# Tuning a helical minibinder against a GYD domain protein from Phycisphaerae

The target is a GYD domain-containing protein from Phycisphaerae, and the sequence shown may be one domain of it.

Target sequence: MSTTVYAVYFSGPGDYELAKSIEPTARVATSAMHSAVAMRMEVFSWHDDENYRLLIDATSKAGRTLLRIFTALLEHEIGAENFTACPAFDKDVTQVTEWKQYGCAG

The starting design is an 85-residue minibinder built mostly from helices. Its first helix is rich in lysine and arginine, and its third mixes greasy residues with acidic ones before ending in a run of lysines.

Starting design: QVKKIKKRAISFITRVMIELKRFIKDNGFDIPEFEDYFKKFYELLEELKEKDFEDEDELLDFFIKFLKVVMPLIAKIKKKAKKKK

How does it sit on the target? The model offers no placement that it trusts, so there are no contacts to read yet. Nothing here comes from a lab bench: the structures are predicted, and each effect is called from how the prediction model itself scores the interface. Each substitution below is tried on the best design so far, and only an improvement is carried forward.

## 1. I64→M

This substitution swaps one greasy side chain for another, longer and more flexible, on the binder's helix 3. In terms of binding the target, I64→M presumably makes the binder inferior to the starting design, which stays the best so far. Neither version has a trusted placement, so contacts cannot explain the drop. What can be said is that methionine keeps the greasy character of isoleucine but not its branched, stiffer shape.

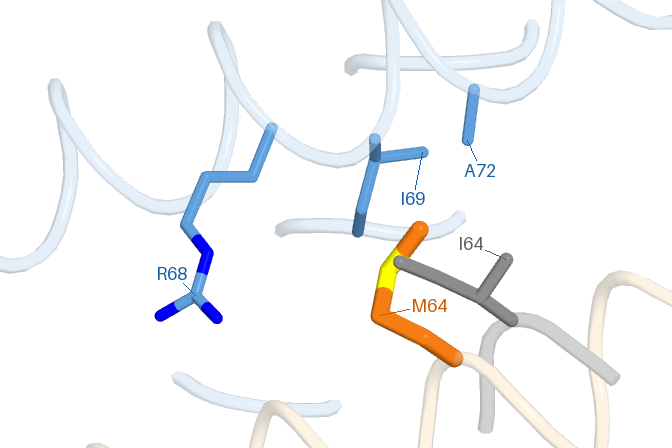
Close-up of I64→M, with the old side chain in gray, the new one in orange and the target's R68, I69 and A72 in blue. Each close-up shows one of several predicted models, with close polar atoms joined by dashes; the description keeps to bonds found in a majority of the models.

## 2. E56→K

Position 56 is near the start of helix 3, and here its negative charge becomes a positive one. Carrying E56→K, the binder is expected to attach less firmly to the target, so glutamate stays. The pose is still unsettled before and after, and no contact accounts for the result. A charge reversal is a drastic change, though, and the loss may mean that this end of the helix favors an acid.

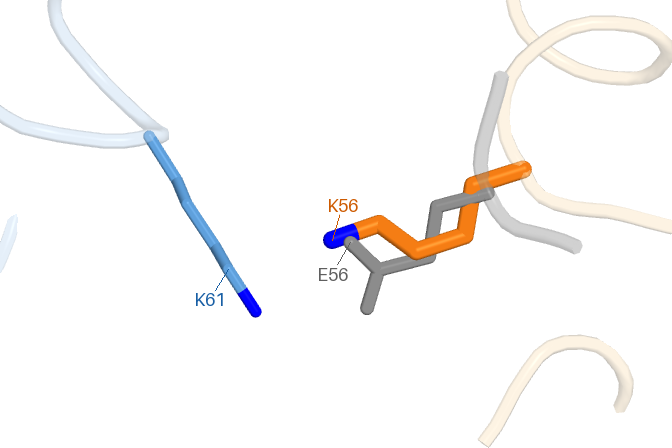
Close-up of E56→K, with the target's K61.

## 3. L67→N

Further along helix 3, a greasy leucine gives way to a polar asparagine of similar size. Note on L67→N: predicted binding goes down, and the starting design is kept. Again there is no dependable placement on either side of the comparison. Because the two side chains are close in size, the likelier culprit is polarity, which would fit a leucine that belongs in a greasy setting.

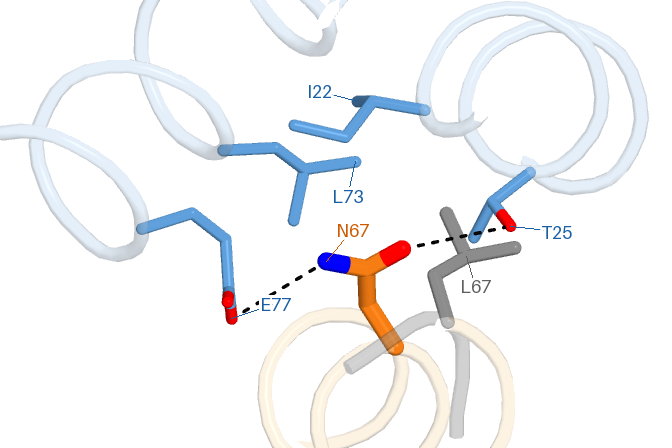
Close-up of L67→N, the old binder laid onto the new pose, with the target's I22, T25, L73 and E77.

## 4. P72→S

Here a proline within helix 3 becomes a serine, which is small and polar. P72→S is predicted to improve binding, and it becomes the best design so far. Where proline had no readable contact, S72 now forms a hydrogen bond with the target's H76. Proline's side chain cannot hydrogen-bond and serine's can, which plausibly contributes to the gain.

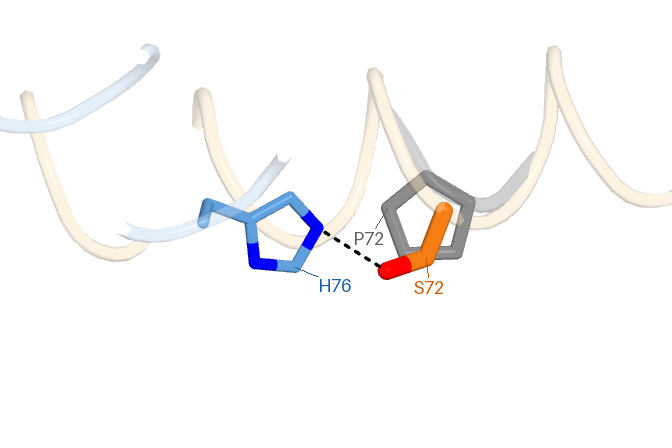
Close-up of P72→S, with the target's H76.

## 5. R8→N

Attention moves to helix 1, where a long, positively charged arginine is replaced by a short, neutral asparagine. In terms of binding the target, R8→N presumably makes the binder inferior to the best design so far, so R8 stays. In that design, R8 lightly brushes the target's A32, M33, H34 and S35. N8 reaches only A32, and only just. The shorter side chain probably cannot span the same stretch.

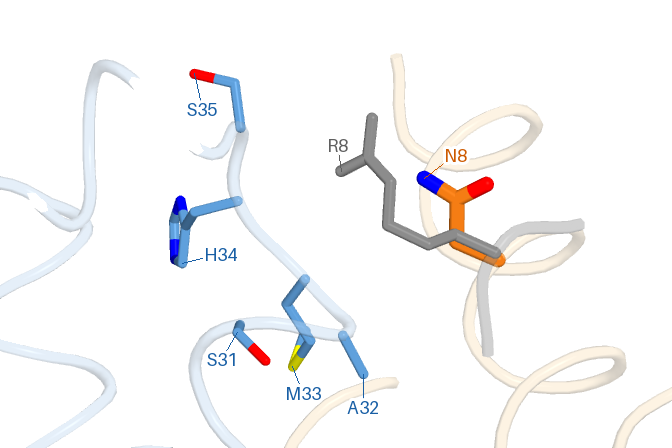
Close-up of R8→N, with the target's S31, A32, M33, H34 and S35.

## 6. D61→P

On helix 3, an acidic aspartate is exchanged for proline. Carrying D61→P, the binder is predicted to attach far less firmly, and the substitution is dropped. D61 forms a salt bridge with the target's R68. With P61 the model loses its trusted placement altogether. Proline has no charge to offer R68 and also tends to disrupt helices, so either property could be behind the loss.

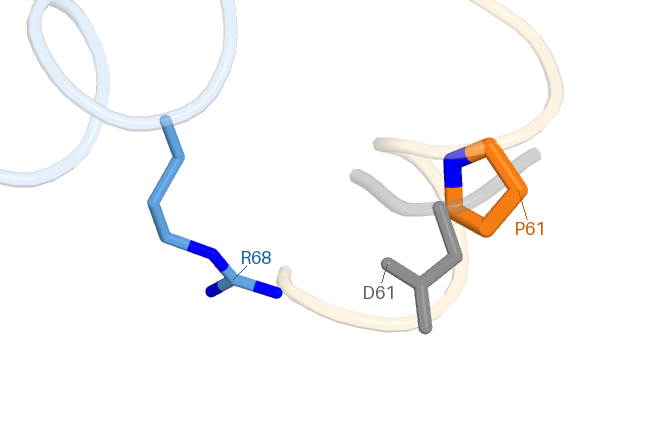
Close-up of D61→P, with the target's R68.

## 7. K78→R

Near the binder's C-terminal end, one positively charged side chain replaces another. Note on K78→R: predicted binding stays put, so the best design so far is unchanged. Neither K78 nor R78 holds a lasting contact with the target. With the charge preserved and nothing nearby to engage, a flat result is what one would expect.

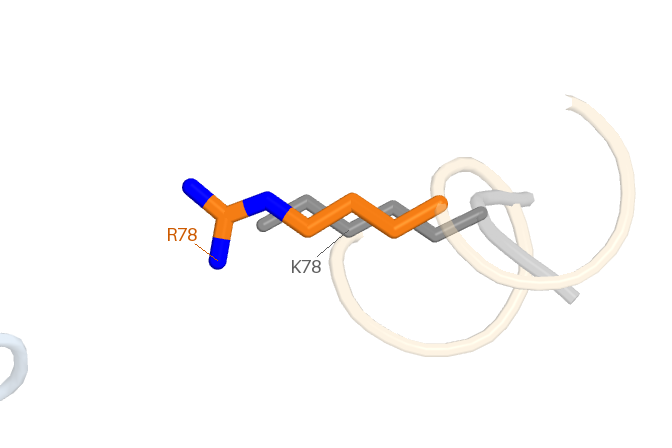
Close-up of K78→R, with no target residue close enough to be drawn.

## 8. R8→Y/L60→D/K68→V

Three substitutions arrive together: one on helix 1 and two on helix 3. R8→Y/L60→D/K68→V is predicted to weaken binding greatly, and none of the three is kept. Beforehand, R8 lightly touches A32 to S35 on the target, L60 nestles against M33, T65, R68 and I69, and K68 rests on H76 while its backbone hydrogen-bonds to the same residue. Afterwards there is no reliable pose. A charged aspartate is a poor replacement for a leucine beside M33 and I69, but the combined test cannot show how much each change costs.

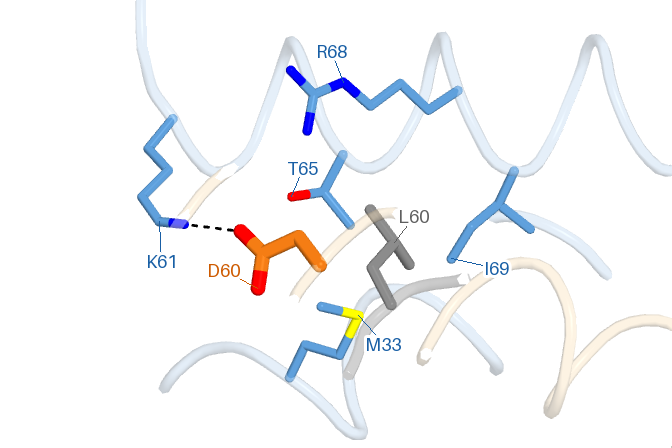
Close-up of the L60→D part of the combination, with the target's M33, K61, T65, R68 and I69.

## 9. A75→V

Position 75, on helix 3, goes from alanine to the slightly larger, still greasy valine. In terms of binding the target, A75→V presumably makes the binder on par with the best design so far, so alanine remains. A75 has no lasting contact, while V75 grazes the target's E77. Meanwhile, the backbone hydrogen bond from K68 to H76 disappears. A greasy side chain has little to offer a charged glutamate, which may be why the new touch brings no benefit.

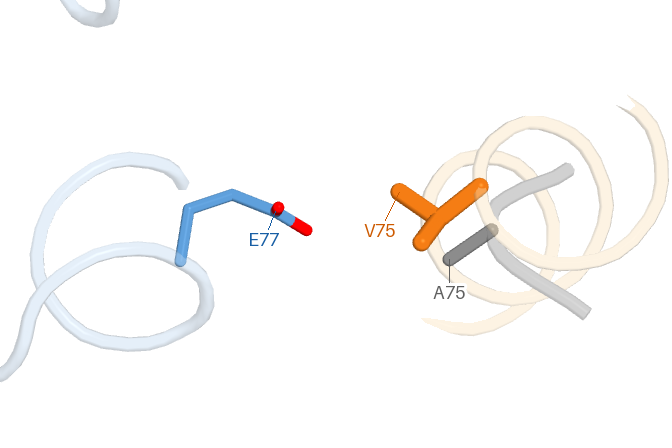
Close-up of A75→V, with the target's E77.

## 10. L67→F

Position 67 returns, this time with a bulky aromatic ring in place of leucine. Carrying L67→F, the binder is modelled to attach far less firmly, and leucine is kept. L67 lies against the target's A29 and I69, and with F67 the confident placement is gone. Phenylalanine is greasy too, so polarity cannot be the problem here. Size probably is, with the larger ring too big for the space leucine fills.

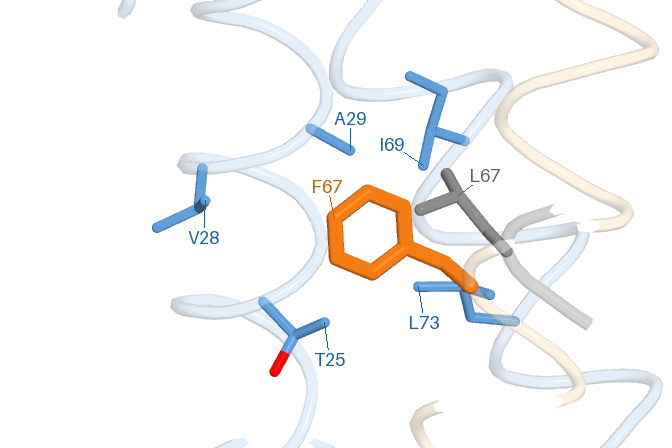
Close-up of L67→F, with the target's T25, V28, A29, I69 and L73.

## 11. I5→V/F63→W/L67→F

This combination trims a greasy side chain on helix 1 and enlarges two on helix 3. Note on I5→V/F63→W/L67→F: predicted binding goes down by a wide margin, and the best design so far stands. In it, I5 sits against the target's M33, F63 covers A29, A32, M33 and I69, and L67 meets A29 and I69. None of these contacts can be read once the pose is lost. L67→F alone already caused a large predicted drop, so it may be enough to explain this one. The other two remain unjudged.

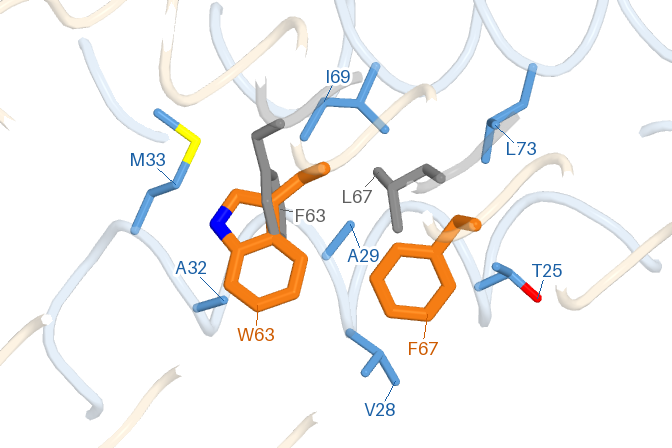
Close-up of the F63→W and L67→F parts of the combination, with the target's T25, V28, A29, A32, M33, I69 and L73.

## 12. I64→W

Isoleucine 64 is tested again, now against tryptophan, the largest side chain of all. I64→W is predicted to weaken binding severely, so isoleucine stays. I64 lies against the target's R68 and A72, and W64 leaves no trustworthy placement. Tryptophan's bulk is the likely problem. Methionine also lost ground here, though less, so this spot seems to suit isoleucine's compact, branched shape.

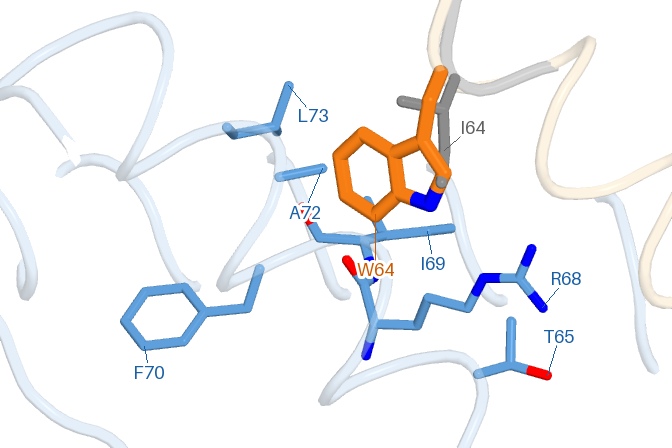
Close-up of I64→W, the variant laid onto the earlier design's pose, with the target's T65, R68, I69, F70, A72 and L73.

## 13. S72→H

The serine adopted at position 72 is now swapped for histidine, which is also polar but much larger. In terms of binding the target, S72→H presumably makes the binder far inferior to the best design so far, and serine is retained. The hydrogen bond from S72 to H76 goes, along with the confident pose. Histidine can hydrogen-bond as well, so the extra size of its ring is the more likely fault.

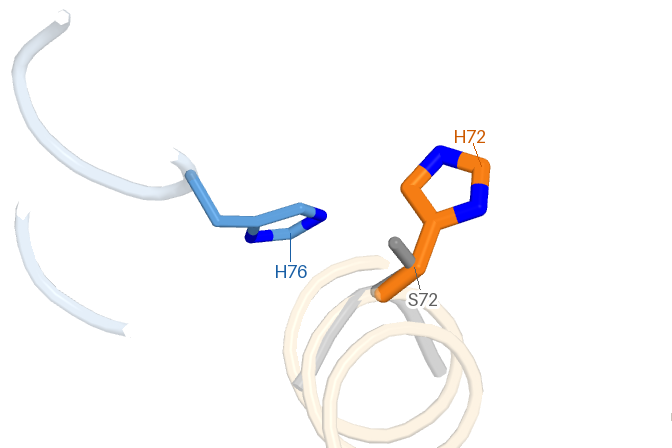
Close-up of S72→H, with the target's H76.

## 14. F12→L

On helix 1, an aromatic phenylalanine becomes a smaller, non-aromatic leucine. Carrying F12→L, the binder is expected to attach far less firmly, so phenylalanine is kept. F12 rests on the target's V28, A29 and A32, a greasy patch along one helix. With L12 the model no longer commits to a placement. Leucine is greasy too, so what is missed is probably the broad, flat ring.

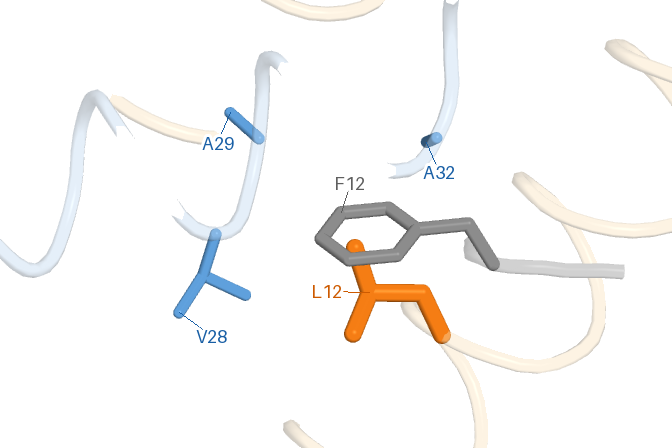
Close-up of F12→L, with the target's V28, A29 and A32.

## 15. E56→G

Position 56 is revisited, with the glutamate side chain removed entirely. Note on E56→G: predicted binding goes down, and glutamate stays. E56 lies along the target's K61 and forms a salt bridge with it. Glycine can do neither, and the pose becomes unreliable. The loss of negative charge is a reasonable explanation, and it fits the earlier lysine, which would have repelled K61.

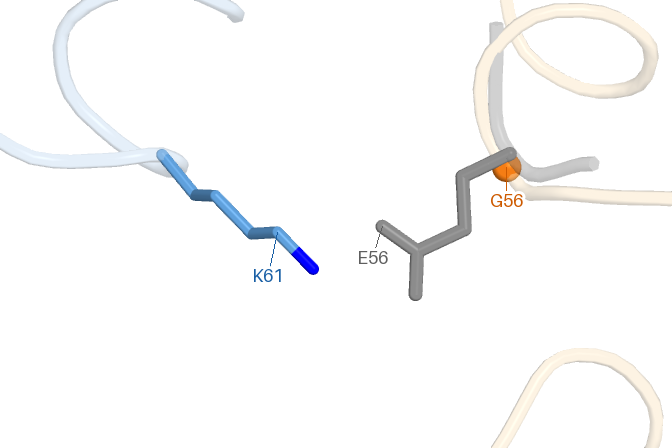
Close-up of E56→G, with the target's K61.

## 16. E33→D/M71→V/I74→Q

One acid replaces another in a loop, while helix 3 receives a smaller greasy residue at 71 and a polar one at 74. E33→D/M71→V/I74→Q is predicted to improve binding, and all three are carried forward. Position 33 has no lasting contact before or after. M71 touched only the target's E77, while V71 also meets L73. I74 had no steady partner, and Q74 hydrogen-bonds to T25. L67 gains L73 too, but L59 loses M33, F63 loses I69 and S72 loses its bond to H76. The gains seem to outweigh the losses, though no single substitution can claim the credit.

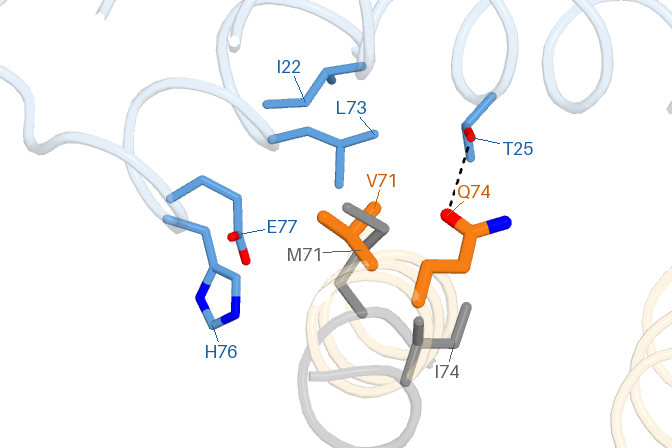
Close-up of the M71→V and I74→Q parts of the combination, with the target's I22, T25, L73, H76 and E77.

## 17. A9→V

Back on helix 1, alanine 9 becomes valine, adding a little greasy bulk. In terms of binding the target, A9→V presumably makes the binder superior to the best design so far, and it takes that place. A9 had no lasting contact, whereas V9 lightly touches the target's A32 and M33. Greasy meeting greasy is a sensible match, but so slight a touch may not account for the whole gain.

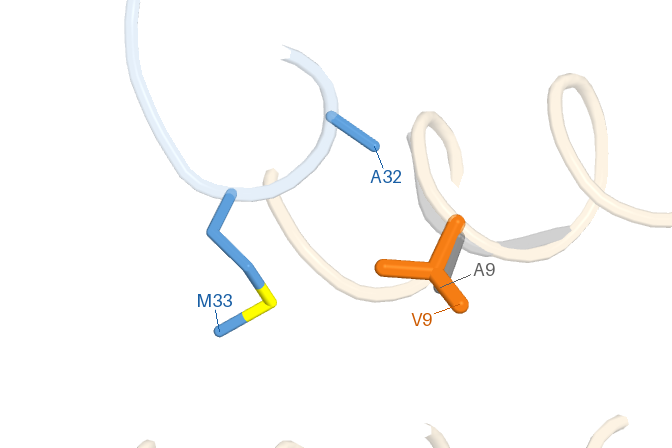
Close-up of A9→V, with the target's A32 and M33.

## 18. F12→W

Phenylalanine 12 is exchanged for tryptophan, which is larger but still aromatic. Carrying F12→W, the binder is predicted to attach to the target with equal firmness, so phenylalanine stays. W12 still covers V28 and A32 but gives up A29. Elsewhere, the side chain of R8 gains a hydrogen bond to the backbone of the target's H34. Keeping an aromatic ring here, unlike the earlier leucine, probably preserves most of what matters.

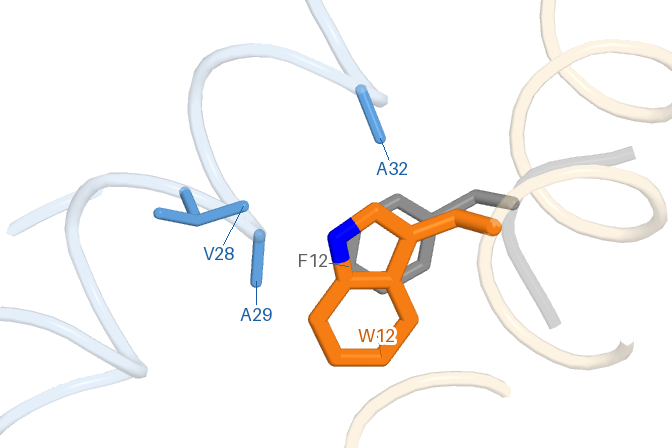
Close-up of F12→W, with the target's V28, A29 and A32.

## 19. K78→R

The lysine-to-arginine swap at 78 is tried once more, now on a design that has changed around it. Note on K78→R: predicted binding goes up, and the substitution is adopted. This time K78 already grazes the target's S21, and R78 settles against it more fully. Arginine's larger side chain probably makes better use of a neighbor that was out of reach when the same swap changed nothing.

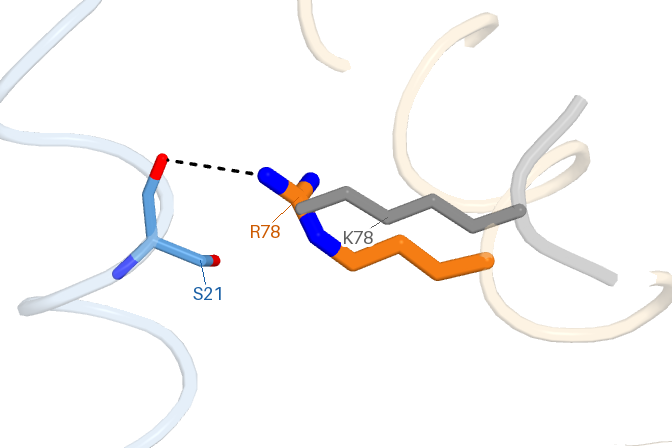
Close-up of K78→R, with the target's S21.

## The final design

The last improvement is also the overall best. It carries A9→V, E33→D, M71→V, P72→S, I74→Q and K78→R.

Final design: QVKKIKKRVISFITRVMIELKRFIKDNGFDIPDFEDYFKKFYELLEELKEKDFEDEDELLDFFIKFLKVVVSLQAKIRKKAKKKK

It is predicted to bind far better than the starting design, and the model now places it with confidence. Whether it binds in reality is unknown.

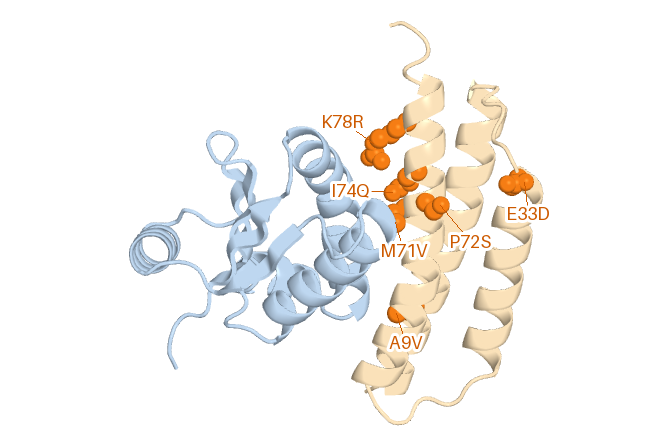
The whole final complex, with the target in pale blue, the binder in pale orange and the side chains that differ from the start as orange spheres.

## What this target wants from a binder

The predictions favor a greasy center framed by charges. On the binder's helix 1, F12 covers the target's V28, A29 and A32. An aromatic ring is favored there, since tryptophan holds level and leucine does not. On helix 3, L67 sits against A29 and L73, and both a polar and a bulkier replacement are predicted to hurt. I64, against I69 and A72, likewise does better than methionine or tryptophan. I5, L60 and F63 add greasy contacts around M33, but they were altered only in combinations, so their individual worth is less certain.

Around that center, the target's basic residues call for acids. E56 pairs with K61, and both lysine and glycine do worse in its place. D61 pairs with R68, as does D57, which was never varied. R8 hydrogen-bonds to the backbone of A32 and M33, and a short asparagine is a poor substitute.

Position 72 favors a small serine over proline or histidine, although its bond to H76 is absent from the final interface, so that bond cannot be the whole story. V71 against T25, L73 and E77, and Q74 bonded to T25, look useful, but they arrived together with E33→D. At the edge, V9 and R78 are predicted to help, the latter only once S21 came within reach.

The changes to avoid, then, are oversized rings at 64, 67 and 72, polar groups at 67, and the loss of negative charge opposite K61. Proline at 61, opposite R68, is also best avoided. A substitution that does nothing in one design may still be worth retrying after its surroundings change.